The target was indole-3-glycerol phosphate synthase (trpC) from Aeropyrum pernix: MRDSFLQKAIASAKDRTSLLEEIAGNCSPKPGRPSLSSSIREWVYRVGGAVIAEYKRCSPSAGAISTLDPVSYVQATRDASAAYSVLTEPNWFCGSIELIPYFARYKPVLAKDFIVSETQIRIAACMGASAALLIMEALTPRELQELAAAASRYGVEVLVETPDASHAVEASRLAPGSIIGVNSRDLKTLRVDYEAMLREVSKAREQLPGEVILVAESGIDSPDKALKAFKAGAQAILVGTAFMKNPQLREKILAELLQIP

The starting binder was an antibody Fv: VH: EVQLVQSGAEVKKPGESLKISCKGSGYSFTSYWIEWVRQMPGKGLEWMGEIDPSDSYTKYEKNFKGQVTISADKSISTAYLQWSSLKASDTAMYYCARETYWDLSPKYAFDIWGQGTLVTVSS VL: EIVLTQSPGTLSLSPGERATLSCRSSQSLVHDDSNTYLHWYQQKPGQAPRLLIYKVSNRDSGIPDRFSGSGSGTDFTLTISRLEPEDFAVYYCMQGTDYPLTFGGGTKVEIK

Here is the predicted structure of the unmutated complex.
């Protein structure tokens, strides 16, 4: 019962891919897309951490989160954000692939969806995305490897979302060069386990080469939680609902980072 | 008549292994999660962890991770809590409970509880 | 970890009196889905816990209407409008919003 959302989302993504193949035709990835990893590293060098601001109008649990339009969201967040995460899933997150260009003109964009085919990756890149999300729990090891290889062919970086340190290490082996996310939200129960996420980020940091970028995901709704995630070894945090409800939270996090020597 | 029936009381010595059981009946066992709760003598309730019997996915509270093993055999509608080496501090009442999730509006509450299994570990 | 603090530790009352039990959370229990997964359980001596109230204010099937729950965010209350002899027990709040799942320390309702 609990895993029915993920199963429904995967099935929906497969159906949507068939339609996308018909509509998008032979579009080519947009040239000159900035690097997500390079932007994260630049922010880490300058201020000790990077923020990925997520644009998410709805979620399956909350329904409508905000009516804030893309332009207003960017205006409130771009000066302090390393990148944008843009939901493209239309049924539960009220997202669209057409949202990508509004963000990509300002910052690297992570296309956030239930990605099950290389067509989704190619089309996201056609719209200007710099990276694509792969959910390790939604893919077999072979599927993860194949999609990561496809992303590389399209010049698209990959963020692999994982539940813990052992999966983070495995993801790095299966998809070399990818950005690795540790998600504090359990995809089966939808509960957040923030303290466990901190421990798993720390463990992953110890086991992974220093050049591997770690991203802490979900449950970060305060400057204190953001700072703890960076101290645990994350180079970036990904914040959605909290930013949609209070875009100025990003500036509060930056202020806290600048106060740490 | 939805119920969880646990195995009987156990008296053990430190260092011994133990596996206690929780059998579900009257409902679709794989449609609900099984929770384990410890109650030390004279104390409150402590969540230990949970299992999805459909695929054996588990989640542990941090202090119990590595100290116990939670498992299930869905073919006989039974969940298990297991120690490889008991300590005197494991003396407690252990409950299994069902988590109400499967309806259209998730509750995340423990609606059916087993009767408890008393584990006594003495040197 | 979300800490649930119950007060009072012990409530000494007579049958027919109103009981008011408090549960305070160290952080908001509102889930992203807008539900608040704060639950109340009753445990009588020598027995397993029993679900009384789920999601703040919803009585479980078969629970008498003298039991009611209220609250929001971080402050929650269980009320027993008129204590019956069978209501003298320990009452626990529990949160199911975030991992780890946590219980309050309990409030013992005992006969005066």

The site comprised the target loop from R185 to D193, which mixes charged and aliphatic side chains, the N-terminal segment, the P60–A62 loop and nearby helical residues such as T241 and K245.

Antibody residues are labelled heavy or light and numbered sequentially along each chain; unlabelled residues belong to the target. All structures and binding outcomes here were predicted by computation, and none came from an experiment. Each candidate was built from the best design so far, called the parent sequence. The first parent could not be placed reliably on the target.

## Candidate 1

Heavy E99→G with light S34→E and light D98→E left predicted binding as poor as before. Neither design settled into a dependable pose, so no contacts could be compared, and the swaps were dropped.

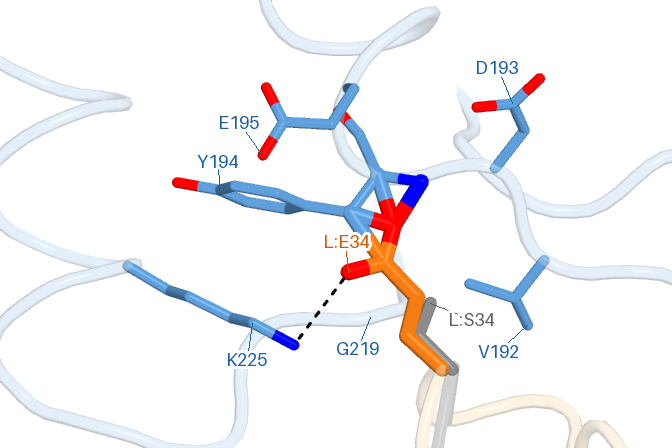
Light S34→E is shown near target V192, D193, E195 and K225, with the old side chain gray, the new one orange and target residues blue. Dashes in these pictures mark polar contacts in a single prediction; the text goes by what most predictions agree on, which may be fewer bonds.

## Candidate 2

Light D32→Y, light D33→H and light D98→L brought no computed improvement. Removing three negative charges from the light-chain loops still gave no credible binding mode, and the parent sequence stood.

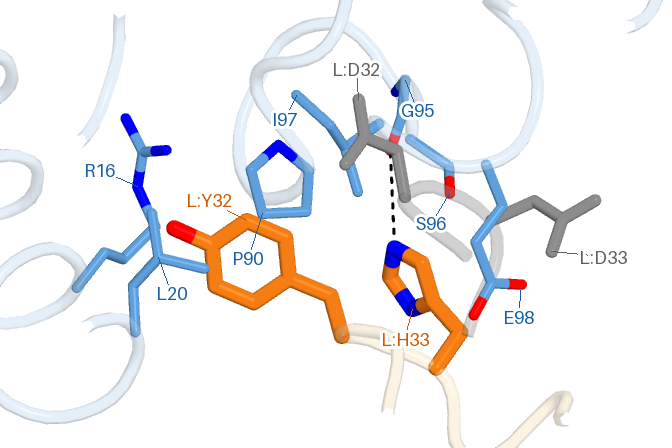
Light D32→Y and light D33→H appear with target R16, L20, P90 and G95–E98.

## Candidate 3

With light T97→D alone, expected affinity remained equally poor. An extra carboxylate in CDR-L3 was not enough to define a complex, and this candidate was set aside.

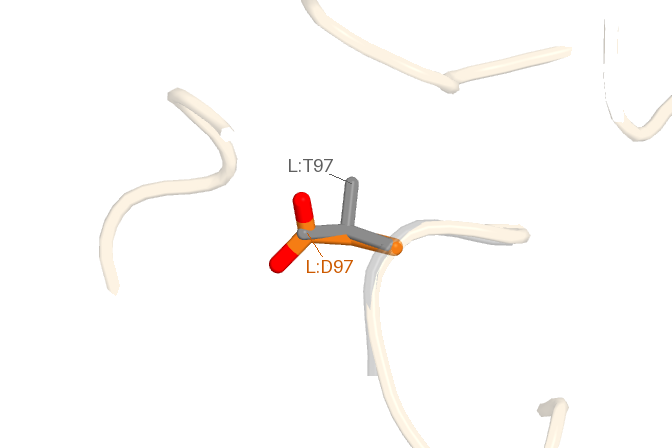
Light T97→D is shown with no target residue close enough to draw.

## Candidate 4

Together, heavy S105→E, light T97→D and light D98→H were expected to enhance affinity greatly. A defined pose emerged, in which light D97 formed a backbone-to-backbone hydrogen bond with target V192 and light H98 rested against the same valine. Heavy E105, in CDR-H3, only grazed S61.

Histidine plausibly suited a nonpolar neighbour better than aspartate, although leucine there had not rescued candidate 2. Light D97 had been insufficient alone, so the credit belonged to the combination, which became the parent sequence.

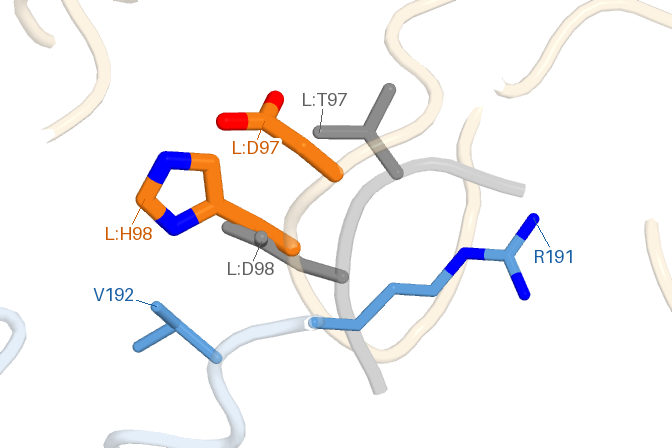
Light T97→D and light D98→H are drawn beside target R191 and V192.

## Candidate 5

Heavy S54→Y, heavy E99→G and heavy E105→S were computed to be strongly unfavorable. In the parent, heavy E99 had formed a salt bridge with R191, while heavy S54 and heavy E105 had brushed M1 and S61, respectively. The discarded candidate had no reliable pose, a loss that could not be assigned to one swap.

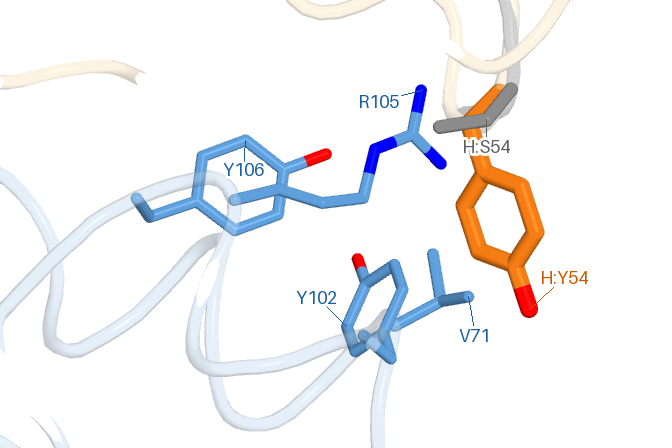
Heavy S54→Y appears with target V71, Y102, R105 and Y106.

## Candidate 6

Heavy E99→D probably reduced predicted affinity. The shorter acid kept the salt bridge to R191, and target R2 gained contacts with heavy T30, heavy S31 and heavy D52. These contacts did not explain the likely decline, and the swap was not kept.

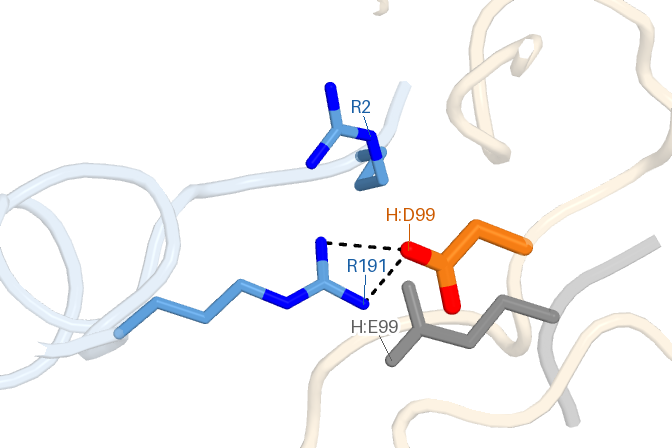
Heavy E99→D is shown with target R2 and R191.

## Candidate 7

On its own, heavy E99→G was computed to be favorable. This position at the base of CDR-H3 gave up its salt bridge to R191 and made no lasting contact. Further along the loop, however, heavy Y101 settled against R2, heavy W102 met P60, and heavy D103 formed a salt bridge with R2.

Glycine may have given the loop room or flexibility that neither acid allowed. The swap was carried forward, and its success suggested that the accompanying changes had harmed candidate 5.

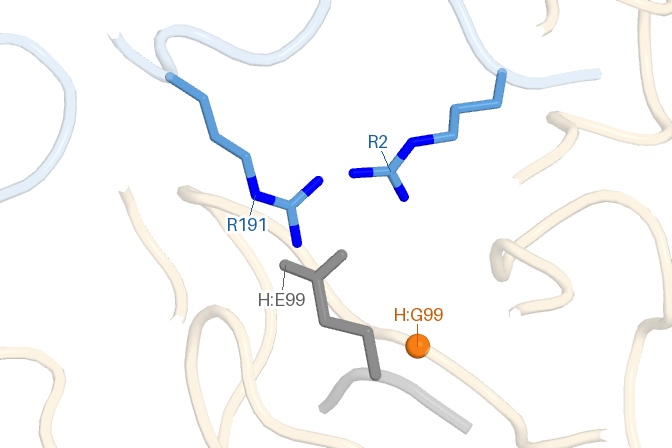
Heavy E99→G is shown with target R2 and R191.

## Candidate 8

A large reduction in affinity was expected from heavy L104→Y, heavy E105→S and light D97→S. Heavy L104 had lain against R2 and light D97 had bonded to the V192 backbone, whereas heavy E105 had no persistent partner. With all three changed, the antibody's placement became uncertain and the cause could not be isolated. The parent sequence was retained.

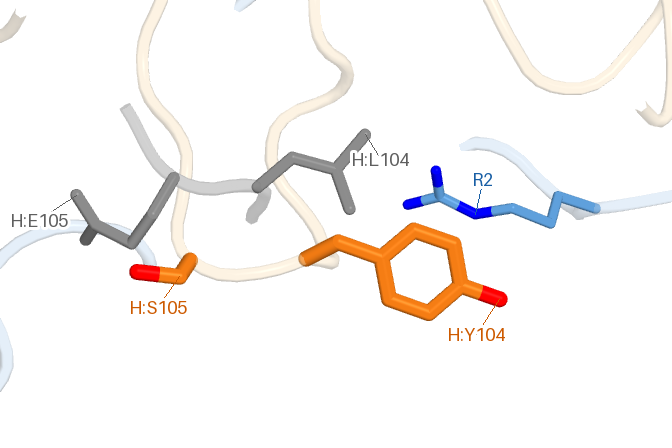
Heavy L104→Y and heavy E105→S are drawn with target R2.

## Candidate 9

Heavy S54→D, in CDR-H2, was expected to reduce affinity. The serine had made no stable contact, and the aspartate only skimmed R2. Heavy D52 gained a salt bridge to R2 and new hydrogen bonds appeared, but packing was lost between heavy D52 and K188, heavy Y101 and R2, and heavy W102 and F5. The polar gains apparently did not repay those losses, and the swap was dropped.

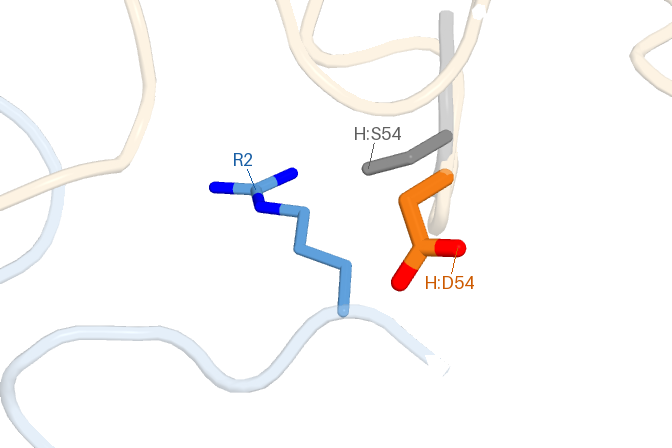
Heavy S54→D appears beside target R2.

## Candidate 10

The pairing of heavy K107→E with light D97→Y was computed to be unfavorable. The charge reversal removed a hydrogen bond to the S61 backbone, which lysine can donate and glutamate cannot. Light Y97 kept the V192 backbone bond, leaned on that valine and bonded to R185. Elsewhere, K188 lost its contacts with heavy W33 and heavy D52. Either swap could have been responsible, and neither was kept.

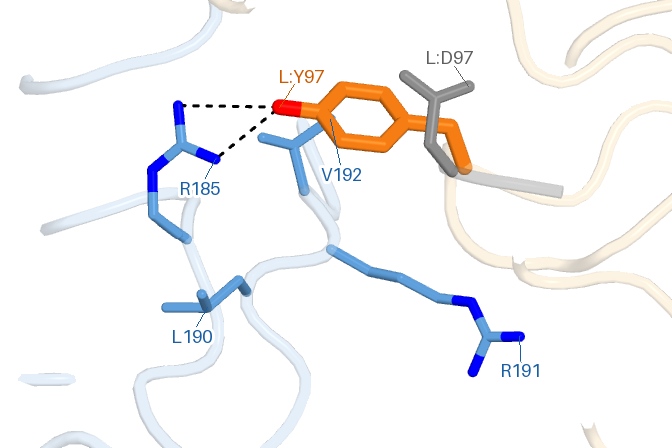
Light D97→Y is shown among target R185, L190, R191 and V192.

## Candidate 11

Predicted affinity fell sharply with heavy E105→S, light D97→T and light Y99→W. Light Y99 had fitted against T189, R191 and D193, hydrogen bonding to T189 and, like light D97, to the V192 backbone. No trustworthy pose survived. The larger tryptophan might not have fitted, but the other swaps also undid two changes from candidate 4. The parent sequence stayed.

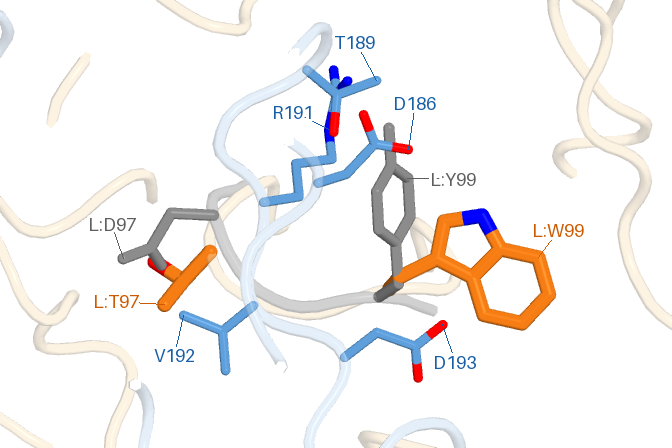
Light Y99→W and light D97→T appear with target D186, T189 and R191–D193.

## Candidate 12

Heavy S31→D, heavy L104→S and light H31→Y were expected to enhance affinity. Heavy D31 turned a glancing contact with R2 into a hydrogen bond from its own backbone, and heavy S104 bonded to R2 where leucine had simply packed. Light H31 had been at the fringe of S61, R185, L190 and T241; the tyrosine hydrogen bonded to R185 and the L190 backbone.

Better polar pairing may have supplied the gain, even though heavy K62 came close to the similarly charged R199. All three swaps entered the parent sequence, their separate contributions unresolved.

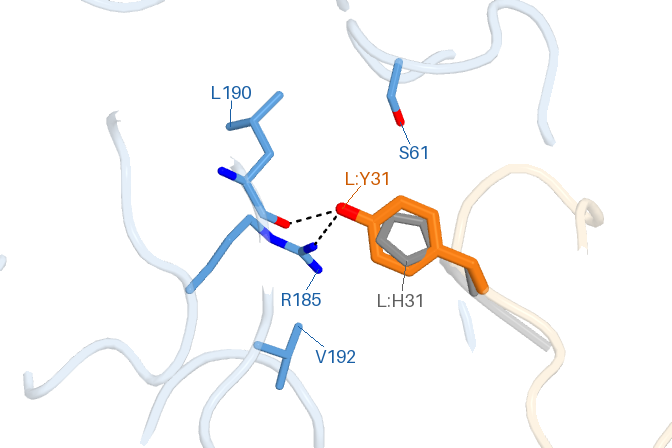
Light H31→Y is drawn with target S61, R185, L190 and V192.

## Candidate 13

Light S34→G was computed to be roughly neutral. The serine's hydrogen bond to K245 gave way to a marginal contact. Heavy E35 gained a salt bridge with R191 and CDR-H3 added packing against S4 and K8, while heavy W33 and heavy D52 let go of K188. Gains and losses may have cancelled, and serine was retained.

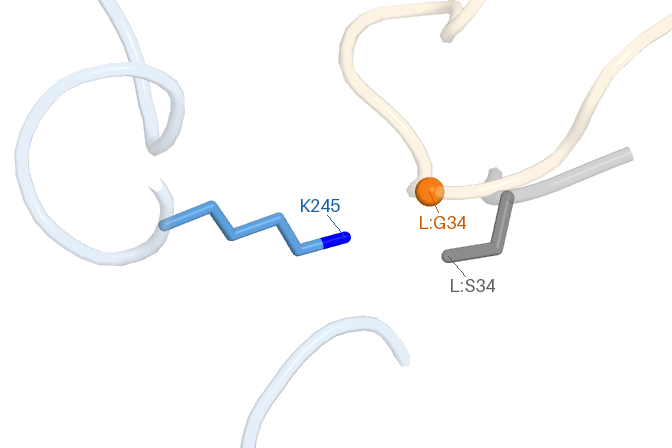
Light S34→G appears beside target K245.

## Candidate 14

Expected affinity was essentially unchanged by light Y31→F. Without the hydroxyl, the hydrogen bonds to R185 and L190 disappeared, and the ring lay against V192 instead. Neighbouring light D32 and light D33 gained contacts with T241 and S61. The tyrosine's bonds therefore seemed replaceable, though the parent sequence was kept.

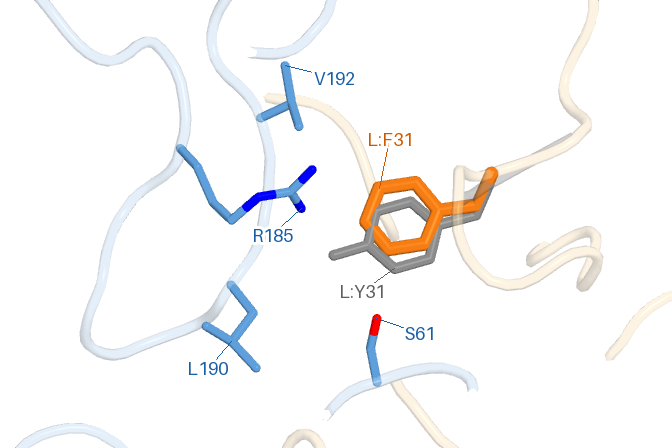
Light Y31→F is drawn with target S61, R185, L190 and V192.

## Candidate 15

Heavy Y57→W, heavy Y108→Q and light D32→N were computed to be highly unfavorable. Heavy Y57 had engaged D186 and K188, and heavy Y108 had bonded to the T189 backbone while lying against R191. Light D32 had contacted T241 and K245 and formed a salt bridge with R185, which neutral asparagine cannot reproduce. Disturbing all three left no convincing pose, and the candidate was rejected without blame falling on any single swap.

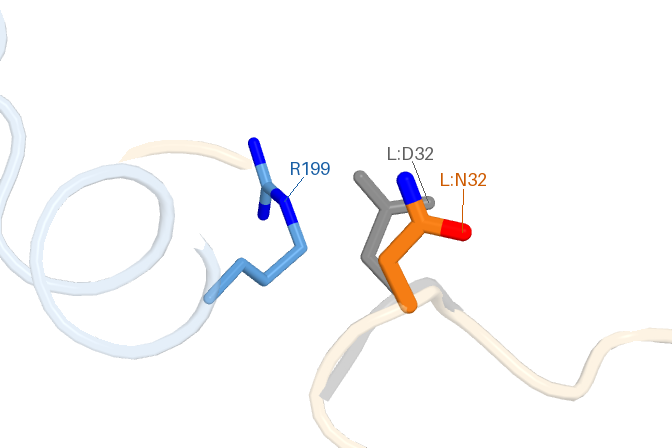
Light D32→N is shown with target R199.

## The resulting design

The best design was candidate 12: VH: EVQLVQSGAEVKKPGESLKISCKGSGYSFTDYWIEWVRQMPGKGLEWMGEIDPSDSYTKYEKNFKGQVTISADKSISTAYLQWSSLKASDTAMYYCARGTYWDSEPKYAFDIWGQGTLVTVSS VL: EIVLTQSPGTLSLSPGERATLSCRSSQSLVYDDSNTYLHWYQQKPGQAPRLLIYKVSNRDSGIPDRFSGSGSGTDFTLTISRLEPEDFAVYYCMQGDHYPLTFGGGTKVEIK

It carried heavy S31→D, heavy E99→G, heavy L104→S and heavy S105→E, with light H31→Y, light T97→D and light D98→H. Its predicted binding was far better than that of the starting Fv, and its interface was modelled with moderate confidence.

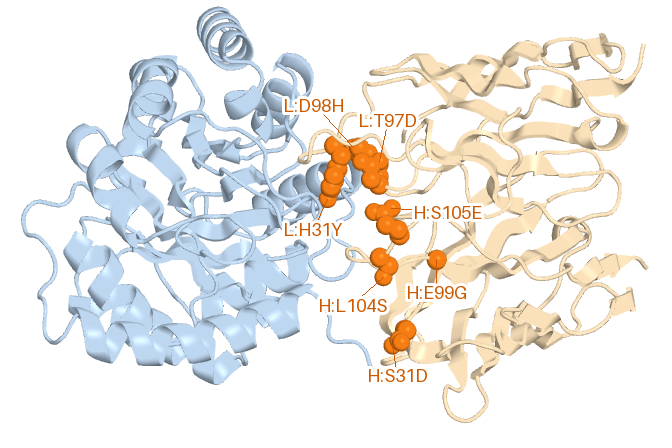
The whole final complex shows the target in pale blue and the binder in pale orange, with side chains that differ from the start as orange spheres.

The predictions favored surrounding the target's R185–D193 loop with aromatic rings and complementary charges. Heavy W33, heavy Y57, heavy Y108, light H98 and light Y99 supplied the rings, and either tyrosine or phenylalanine served at light 31. Among the acids, heavy E50 met R191, heavy D52 and heavy D55 met K188, and light D32 met R185, while basic heavy K59 paired with D186. Light D97 and light Y99 held V192 backbone to backbone. Most of these roles rested on modelled contacts rather than isolated swaps.

In CDR-H3, the clearest preference was for glycine over an acid at heavy 99. The favored loop placed aromatic heavy W102 against F5, P60 and L190, offered acidic heavy D103 and small, polar heavy S104 to R2, and kept heavy K107 as a donor to S61.

The predictions argued against aspartate at heavy 54 and against changing several loop-binding residues at once. They also suggested keeping glutamate at heavy 105 despite its scant contacts, since every return to serine, always alongside other swaps, lost the pose. An added salt bridge was not in itself a sign of better predicted affinity.